# Side-chain replacements in a minibinder against dimethyladenosine transferase

The target is dimethyladenosine transferase from Acidimicrobiaceae.

Target sequence: MAGRIVTAELTIAAPADTIFDVLARPALHPVLDGSGTVRGVLTGPERLSLGARFGMRMRLVVPYVMWNRVVAFDEGREIAWAHLGRHIWRYRLTPEGEQLTRVVESFEWDDAPLRLVYEMTGVPERNALAMRLSLARLEALVTGERRAEGGQSA

Starting binder sequence: DDPDDGDLAWLADELIEYKPKADPPEAKIINQFLEQLEKLRKLVRQIKASDDEDEREELRRKAQVIKDIMKKILKKIAKHYAEKQRRRRLFGLN

The predicted pose of the binder on its target:
């Protein structure tokens, strides 16, 4: 019954739009990366939009480029990108107040033609751990930004 | 502009990480995949360095042949894995 999906969740003390803006900027993805494999942006727009394509420099053992296309883009609510239409990274944001947002990150590989290789090598389990770390880093980044913005006055 | 083969290179990284746990048939198949990846990456570098569109097109055809071979190799290892999983379900062992 379970689809080929793993998720991680964190409720972050920040507005949904602030969190979304970070996720929509590929240059910030290496800072958020919990896996240690994302090295930087090779090419892509400064801010993502539906259908945007971007390439991320990657390295675990050998260097490679991960090519992505944005497949969902609902401002402040949802952003997702697919690696050449095979696996999908997704963030869903649910505001729970002006300064509180529930964030669910998912890795989905049901449409990957070689999905059994993902399962054989343990990619989903490793990504589930990395996603929890990425959400913690996202929290640190957006609450640090909020403290800088609000540190002067109310 | 010609895309990199990040999909296949990404899977190679995962297979390298898995290889110490691989059984002998899996390790052999993984080595075949990695050998083809090295050939493919050489062709990609040649495509990027070429100023001649006819040359680039010929190199892209060669690269496609290697990509097709690599996909067949990945299907072999996926089939082997599926068989191992089926056996484990039937016998409750190793």

All structures and outcomes described here are predictions from a structural model, plausible but not verified by measurement.

## Trial 1: Asp7Tyr

Asp7Tyr, in binder helix 1, is expected to help relative to the starting design. The aspartate lies against target His83, hydrogen bonds to it and forms a salt bridge with Arg86. Tyrosine instead packs among target Leu84, Arg86, His87 and Leu114 and hydrogen bonds to Tyr118. A large ring with a polar tip probably suits this mixed polar and nonpolar patch. Binder Asp4 takes over the salt bridge, while binder Asp13 loses a hydrogen bond to the backbone of target Leu60. This variant becomes the parent sequence, the basis for further replacements and comparisons.

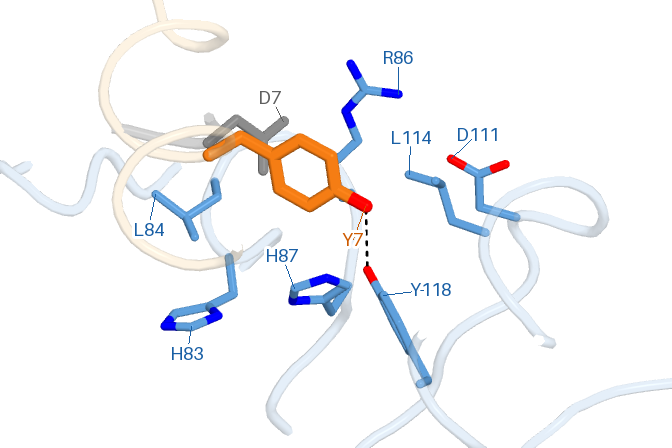
Asp7Tyr, with the old side chain in gray, the new one in orange, and target residues including His83, Arg86 and Tyr118 in blue. These views use one predicted model apiece and draw its polar contacts as dashes; a bond that most other predictions lack is treated as absent in the text.

## Trial 2: Tyr7Arg

With Tyr7Arg at the same position, predicted binding is greatly reduced. Arginine still touches target Leu84 and Arg86 and gains a salt bridge with Asp111, but gives up the contacts with His87, Leu114 and Tyr118. It also puts a positive charge beside target Arg86, whose salt bridge with binder Asp4 disappears. Repulsion and lost packing likely outweigh the new charge pair. Tyr7 is retained.

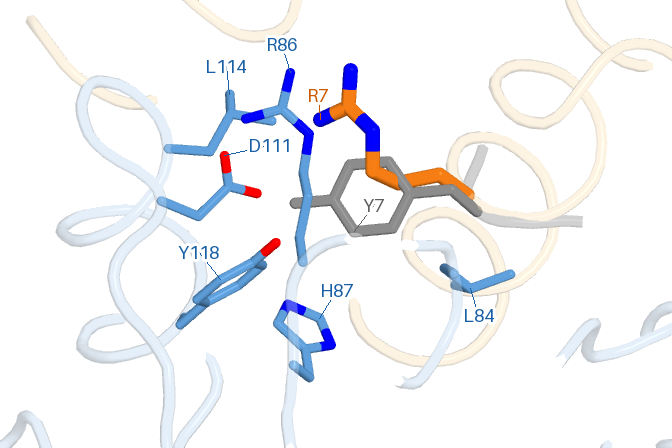
Tyr7Arg beside target Leu84, Arg86, Asp111 and Tyr118.

## Trial 3: Tyr81Phe and Ala82Ser

Combining Tyr81Phe and Ala82Ser in binder helix 3 makes the modelled interaction much weaker. Binder Tyr81 rests on Leu116, Glu119 and Met120 in a helical part of the target, and phenylalanine, lacking the hydroxyl, loses the Glu119 contact. Binder residue 82 only grazes target Leu116 as either alanine or serine. The missing hydroxyl or serine's lower helix preference could be responsible, and neither replacement is kept.

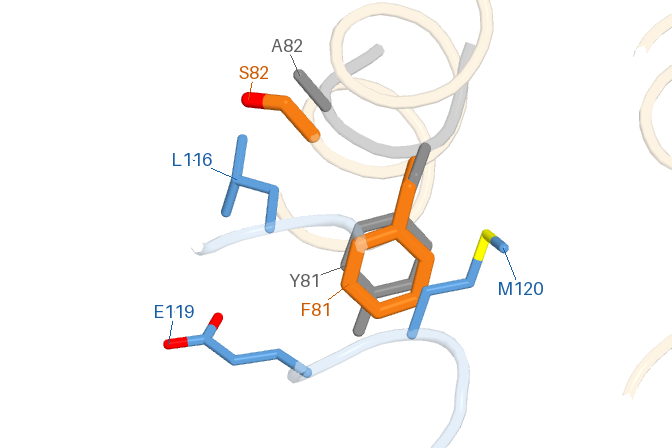
Tyr81Phe and Ala82Ser with target Leu116, Glu119 and Met120.

## Trial 4: Arg41Leu and Ala82Gly

The pairing of Arg41Leu in binder helix 2 with Ala82Gly in helix 3 is computed to be unfavorable. Leucine preserves arginine's contact with target Val62 but cannot reproduce its hydrogen bond to the backbone of target Pro63. Glycine, like alanine, has only marginal contact with target Leu116, and its flexibility may loosen the binder helix. The two effects cannot be separated, and the parent sequence stands.

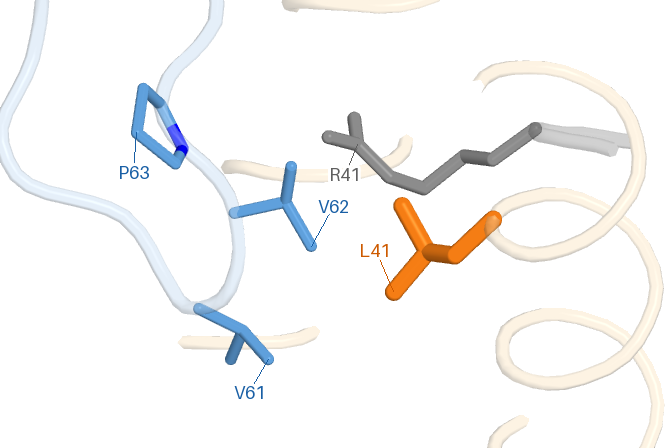
Arg41Leu next to target Val61, Val62 and Pro63.

## Trial 5: Glu26Leu

Glu26Leu, in binder helix 2, leaves predicted binding essentially unchanged. Both side chains merely brush target Met120. The position seems too peripheral for a nonpolar group to add useful packing, and the parent sequence keeps Glu26.

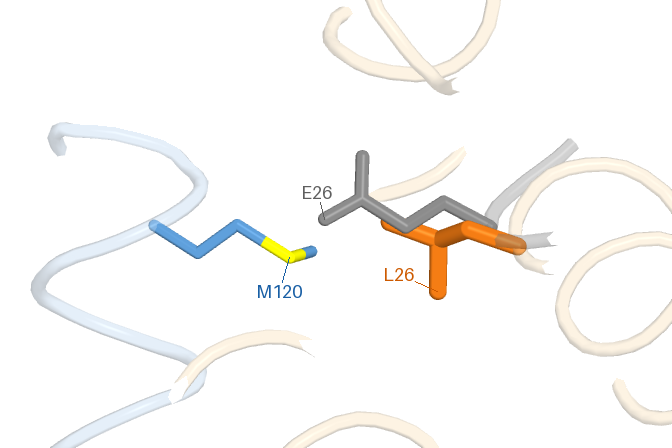
Glu26Leu near target Met120.

## Trial 6: Glu17Pro

The Glu17Pro variant, altered in helix 1, is expected to be a weaker binder. Glutamate lies against Leu60 on a target strand, which proline scarcely reaches. Proline also lacks the backbone amide hydrogen used in helical hydrogen bonding, so distortion may add to the loss of packing. Binder Asp13 regains its hydrogen bond to the Leu60 backbone, apparently without compensating. Glu17 stays.

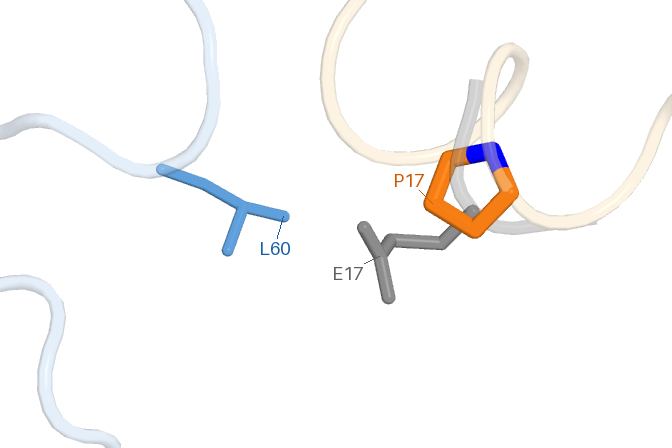
Glu17Pro alongside target Leu60.

## Trial 7: Gly6Ile

Gly6Ile, early in binder helix 1, is expected to hurt. Glycine makes light contact with target Tyr64, Val65 and Leu84. Isoleucine settles against Leu84, but binder Ala9 loses its packing with target Tyr64. The branched side chain may hold this stretch of helix away from the surface, and it is not carried forward.

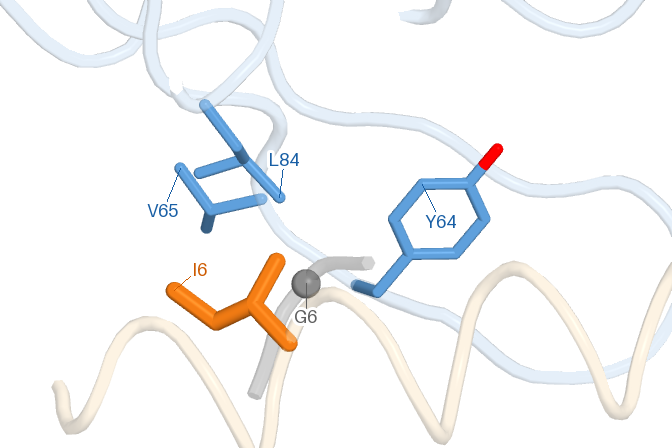
Gly6Ile with target Tyr64, Val65 and Leu84.

## Trial 8: Trp10Gln

Trp10Gln, also in binder helix 1, is computed to be strongly unfavorable. In the parent sequence, tryptophan spans target Tyr64, Leu84, His87, Tyr118 and Val123, linking strand, loop and helix surfaces. The variant cannot be placed reliably on the target, so glutamine's contacts are unknown. A smaller, polar side chain presumably cannot substitute for the broad indole ring, and Trp10 is kept.

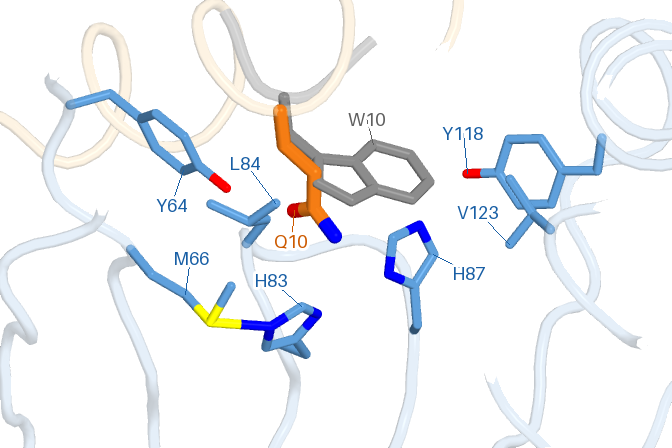
Trp10Gln laid onto the parent sequence's pose, with target residues including Tyr64, His87, Tyr118 and Val123.

## Trial 9: Asp13Gly

With Asp13Gly in binder helix 1, predicted binding is improved. Aspartate contacts target Leu60 and hydrogen bonds to the backbone of Val62, whereas glycine only skims Leu60 and Val61. These losses do not explain the result, although binder Glu14 gains packing against target Leu60. One reading is that removing the carboxylate avoids the cost of stripping water from a charge beside a nonpolar patch. Gly13 joins Tyr7 in the parent sequence.

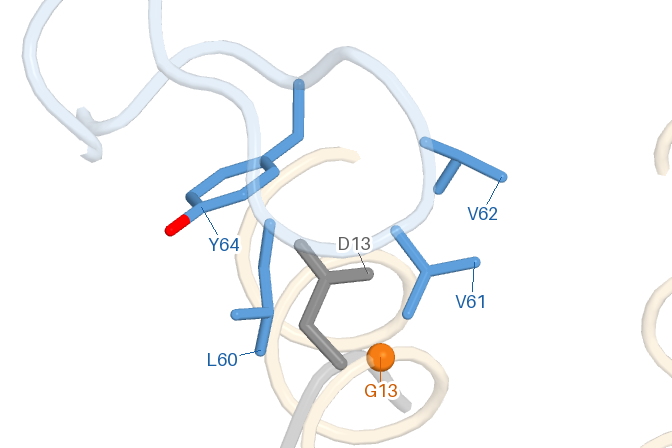
Asp13Gly beside target Leu60, Val61, Val62 and Tyr64.

## Trial 10: Leu11Val and Tyr18Phe

Leu11Val and Tyr18Phe, both in binder helix 1, are together expected to hurt considerably. Binder Leu11 packs against target Tyr118, while the shorter valine makes only a glancing contact with target Val117. Phenylalanine at binder position 18 keeps tyrosine's contacts with target Met120 and Thr121. The visible loss is at position 11, but a role for the Tyr18 hydroxyl cannot be excluded. Both replacements are dropped.

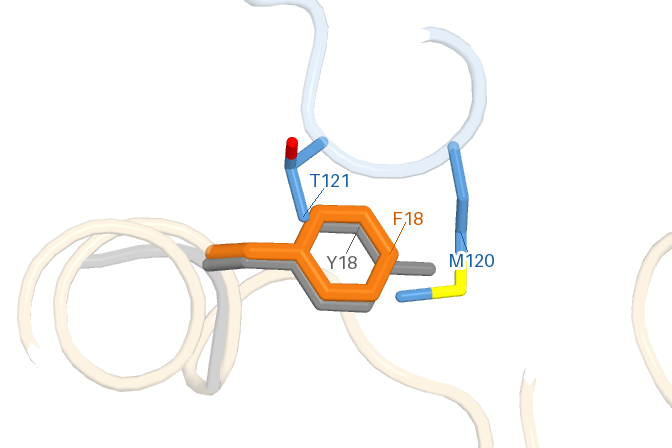
Tyr18Phe with target Met120 and Thr121.

## Trial 11: Tyr18Leu

When Tyr18Leu is made alone, the modelled interaction gets much weaker. Leucine touches target Met120 and Thr121 just as tyrosine does, so the local contacts do not account for the drop, though binder Leu11 loses its packing with target Tyr118. Tyrosine's longer, flatter shape may seat the binder helix better. The parent sequence retains Tyr18.

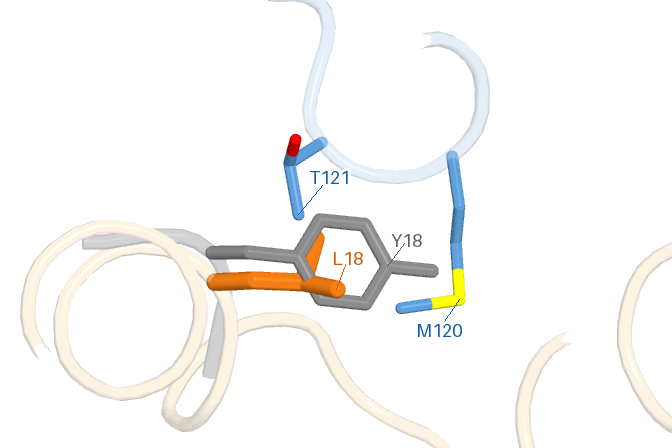
Tyr18Leu next to target Met120 and Thr121.

## Trial 12: Glu14Leu and Leu37Phe

The variant carrying Glu14Leu in helix 1 and Leu37Phe in helix 2 is expected to be a stronger binder. Leucine at position 14 packs against the same target residues as glutamate, Leu60, Thr121 and Val123, and probably matches their largely nonpolar surface better. The salt bridge with target Arg126 passes from binder Glu14 to Glu17. At binder position 37, leucine has no consistent contact, while phenylalanine reaches target Val62.

Elsewhere, binder Tyr7 loses its packing with target Leu114, as does binder Leu11 with target Tyr118. Neither replacement can be credited alone, and both enter the parent sequence.

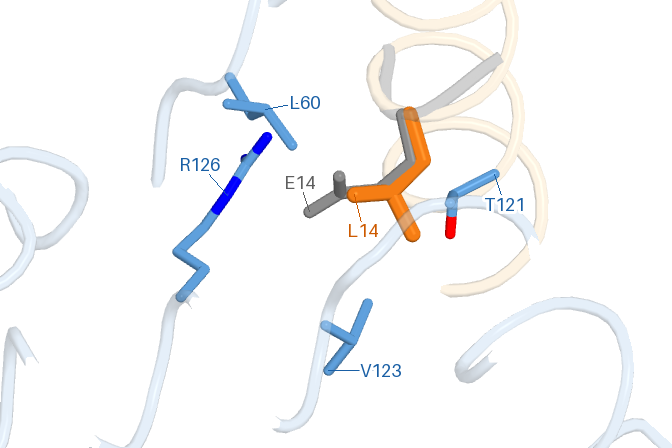
Glu14Leu among target Leu60, Thr121, Val123 and Arg126.

## Trial 13: Gly13Pro and Glu17Asp

With Gly13Pro and Glu17Asp in binder helix 1, predicted binding is sharply reduced. Where glycine lightly touches target Leu60 and Val61, proline packs against Val62 and Tyr64. Aspartate preserves glutamate's contacts with target Leu60 and Val61 and its salt bridge with Arg126.

Contacts also shift along the helix. Binder Trp10, Leu11 and Leu14 gain packing, but binder Pro3 leaves target Trp67, and binder Tyr7 loses its contact with target His83 and its hydrogen bond to Tyr118. This suggests that proline distorts the helix, although the shorter aspartate may contribute. Neither replacement is adopted.

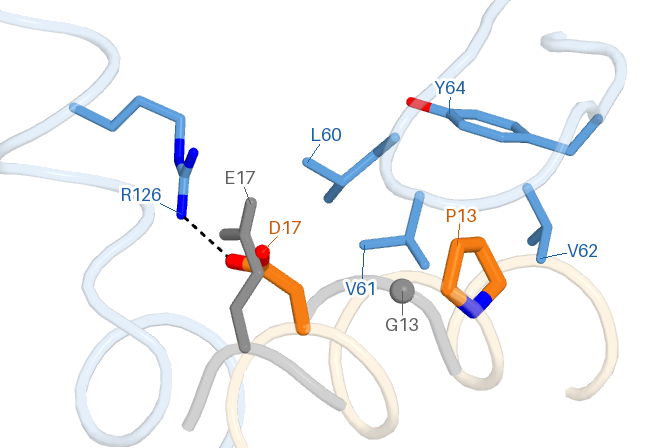
Gly13Pro and Glu17Asp with target Leu60, Val61, Val62, Tyr64 and Arg126.

## Trial 14: Leu11Phe

After Leu11Phe in binder helix 1, the modelled interaction is about as strong as before. Leucine now sits at the edge of contact with target Leu114, Val117 and Tyr118, and phenylalanine packs against them all. However, binder Pro3 loses target Trp67, binder Tyr81 loses target Leu116, and binder Lys71 comes close to the like-charged target Arg86. These changes may cancel out, and Leu11 remains.

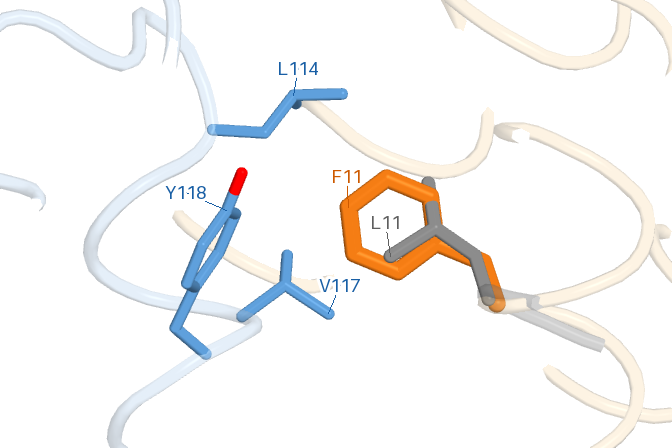
Leu11Phe beside target Leu114, Val117 and Tyr118.

## Trial 15: Glu17Lys

The charge reversal Glu17Lys in binder helix 1 is computed to be unfavorable. Lysine keeps glutamate's packing with target Leu60 and Val61 but cannot form the salt bridge with Arg126, which is the likeliest cause. Farther away, binder Pro3 loses target Trp67 and Leu84, and binder Tyr7 exchanges target His83 for Leu114. The parent sequence keeps Glu17.

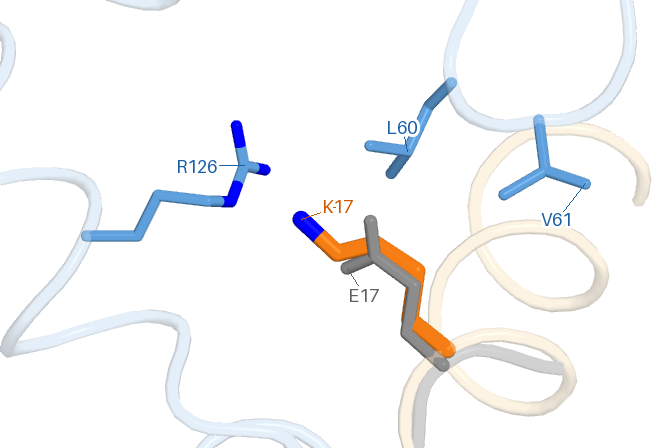
Glu17Lys near target Leu60, Val61 and Arg126.

## Trial 16: Leu15Pro

Leu15Pro, in binder helix 1, is expected to hurt severely. Leucine makes only faint contact with target Met120 and Thr121, and the variant yields no dependable bound arrangement. With so little direct contact to lose, the probable explanation is that proline disrupts the helix carrying most of the interface. The replacement is not kept.

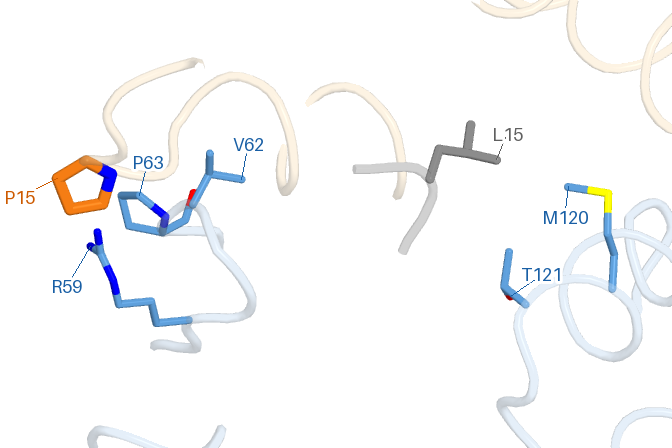
Leu15Pro laid onto the parent sequence's pose, with target residues including Val62, Met120 and Thr121.

## Final design

The best design overall comes from trial 12 and carries Asp7Tyr, Asp13Gly, Glu14Leu and Leu37Phe. It is expected to be a much stronger binder than the starting design, and its interface is modelled with confidence.

Final binder sequence: DDPDDGYLAWLAGLLIEYKPKADPPEAKIINQFLEQFEKLRKLVRQIKASDDEDEREELRRKAQVIKDIMKKILKKIAKHYAEKQRRRRLFGLN

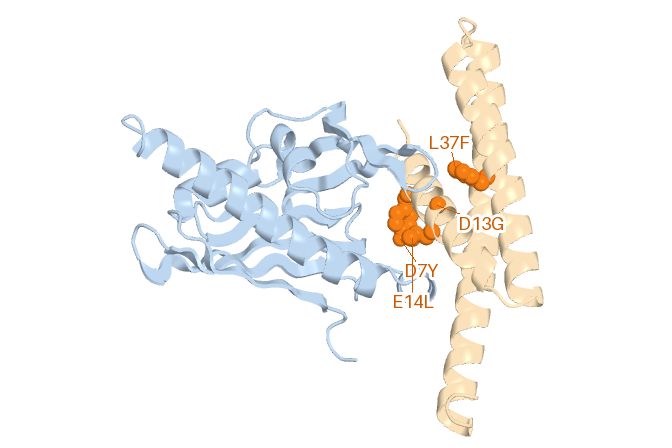
The whole final complex, with the target in pale blue, the binder in pale orange and the side chains that differ from the start as orange spheres.

## What the target wants from a binder

The predictions favor an intact helix 1 presenting aromatic and nonpolar side chains. Binder Trp10 appears central, covering target Tyr64, Met66, His87, Tyr118 and Val123 in the final design. Tyrosine is preferred at binder position 7, where it packs against target His83 and Arg86 and hydrogen bonds to Tyr118, and at position 18, over target Met120 and Thr121.

Near the nonpolar target stretch from Leu60 to Val62, the models favor glycine over aspartate at binder position 13, along with binder Leu14 and Phe37, tested only as a pair. Acidic side chains suit the flanking arginines, with binder Asp4 meeting target Arg86 and binder Glu17 meeting target Arg126. From helix 3, binder Leu74, Ile77 and Tyr81 cover target Leu114, Leu116, Glu119 and Met120, though their individual contributions are not isolated.

The predictions argue against proline at the tested sites in helix 1, positive charge at binder positions 7 and 17, a bulky branched residue at position 6, and smaller nonaromatic side chains at positions 10 and 18. Extra nonpolar surface at binder position 11 or 26 brings no computed benefit.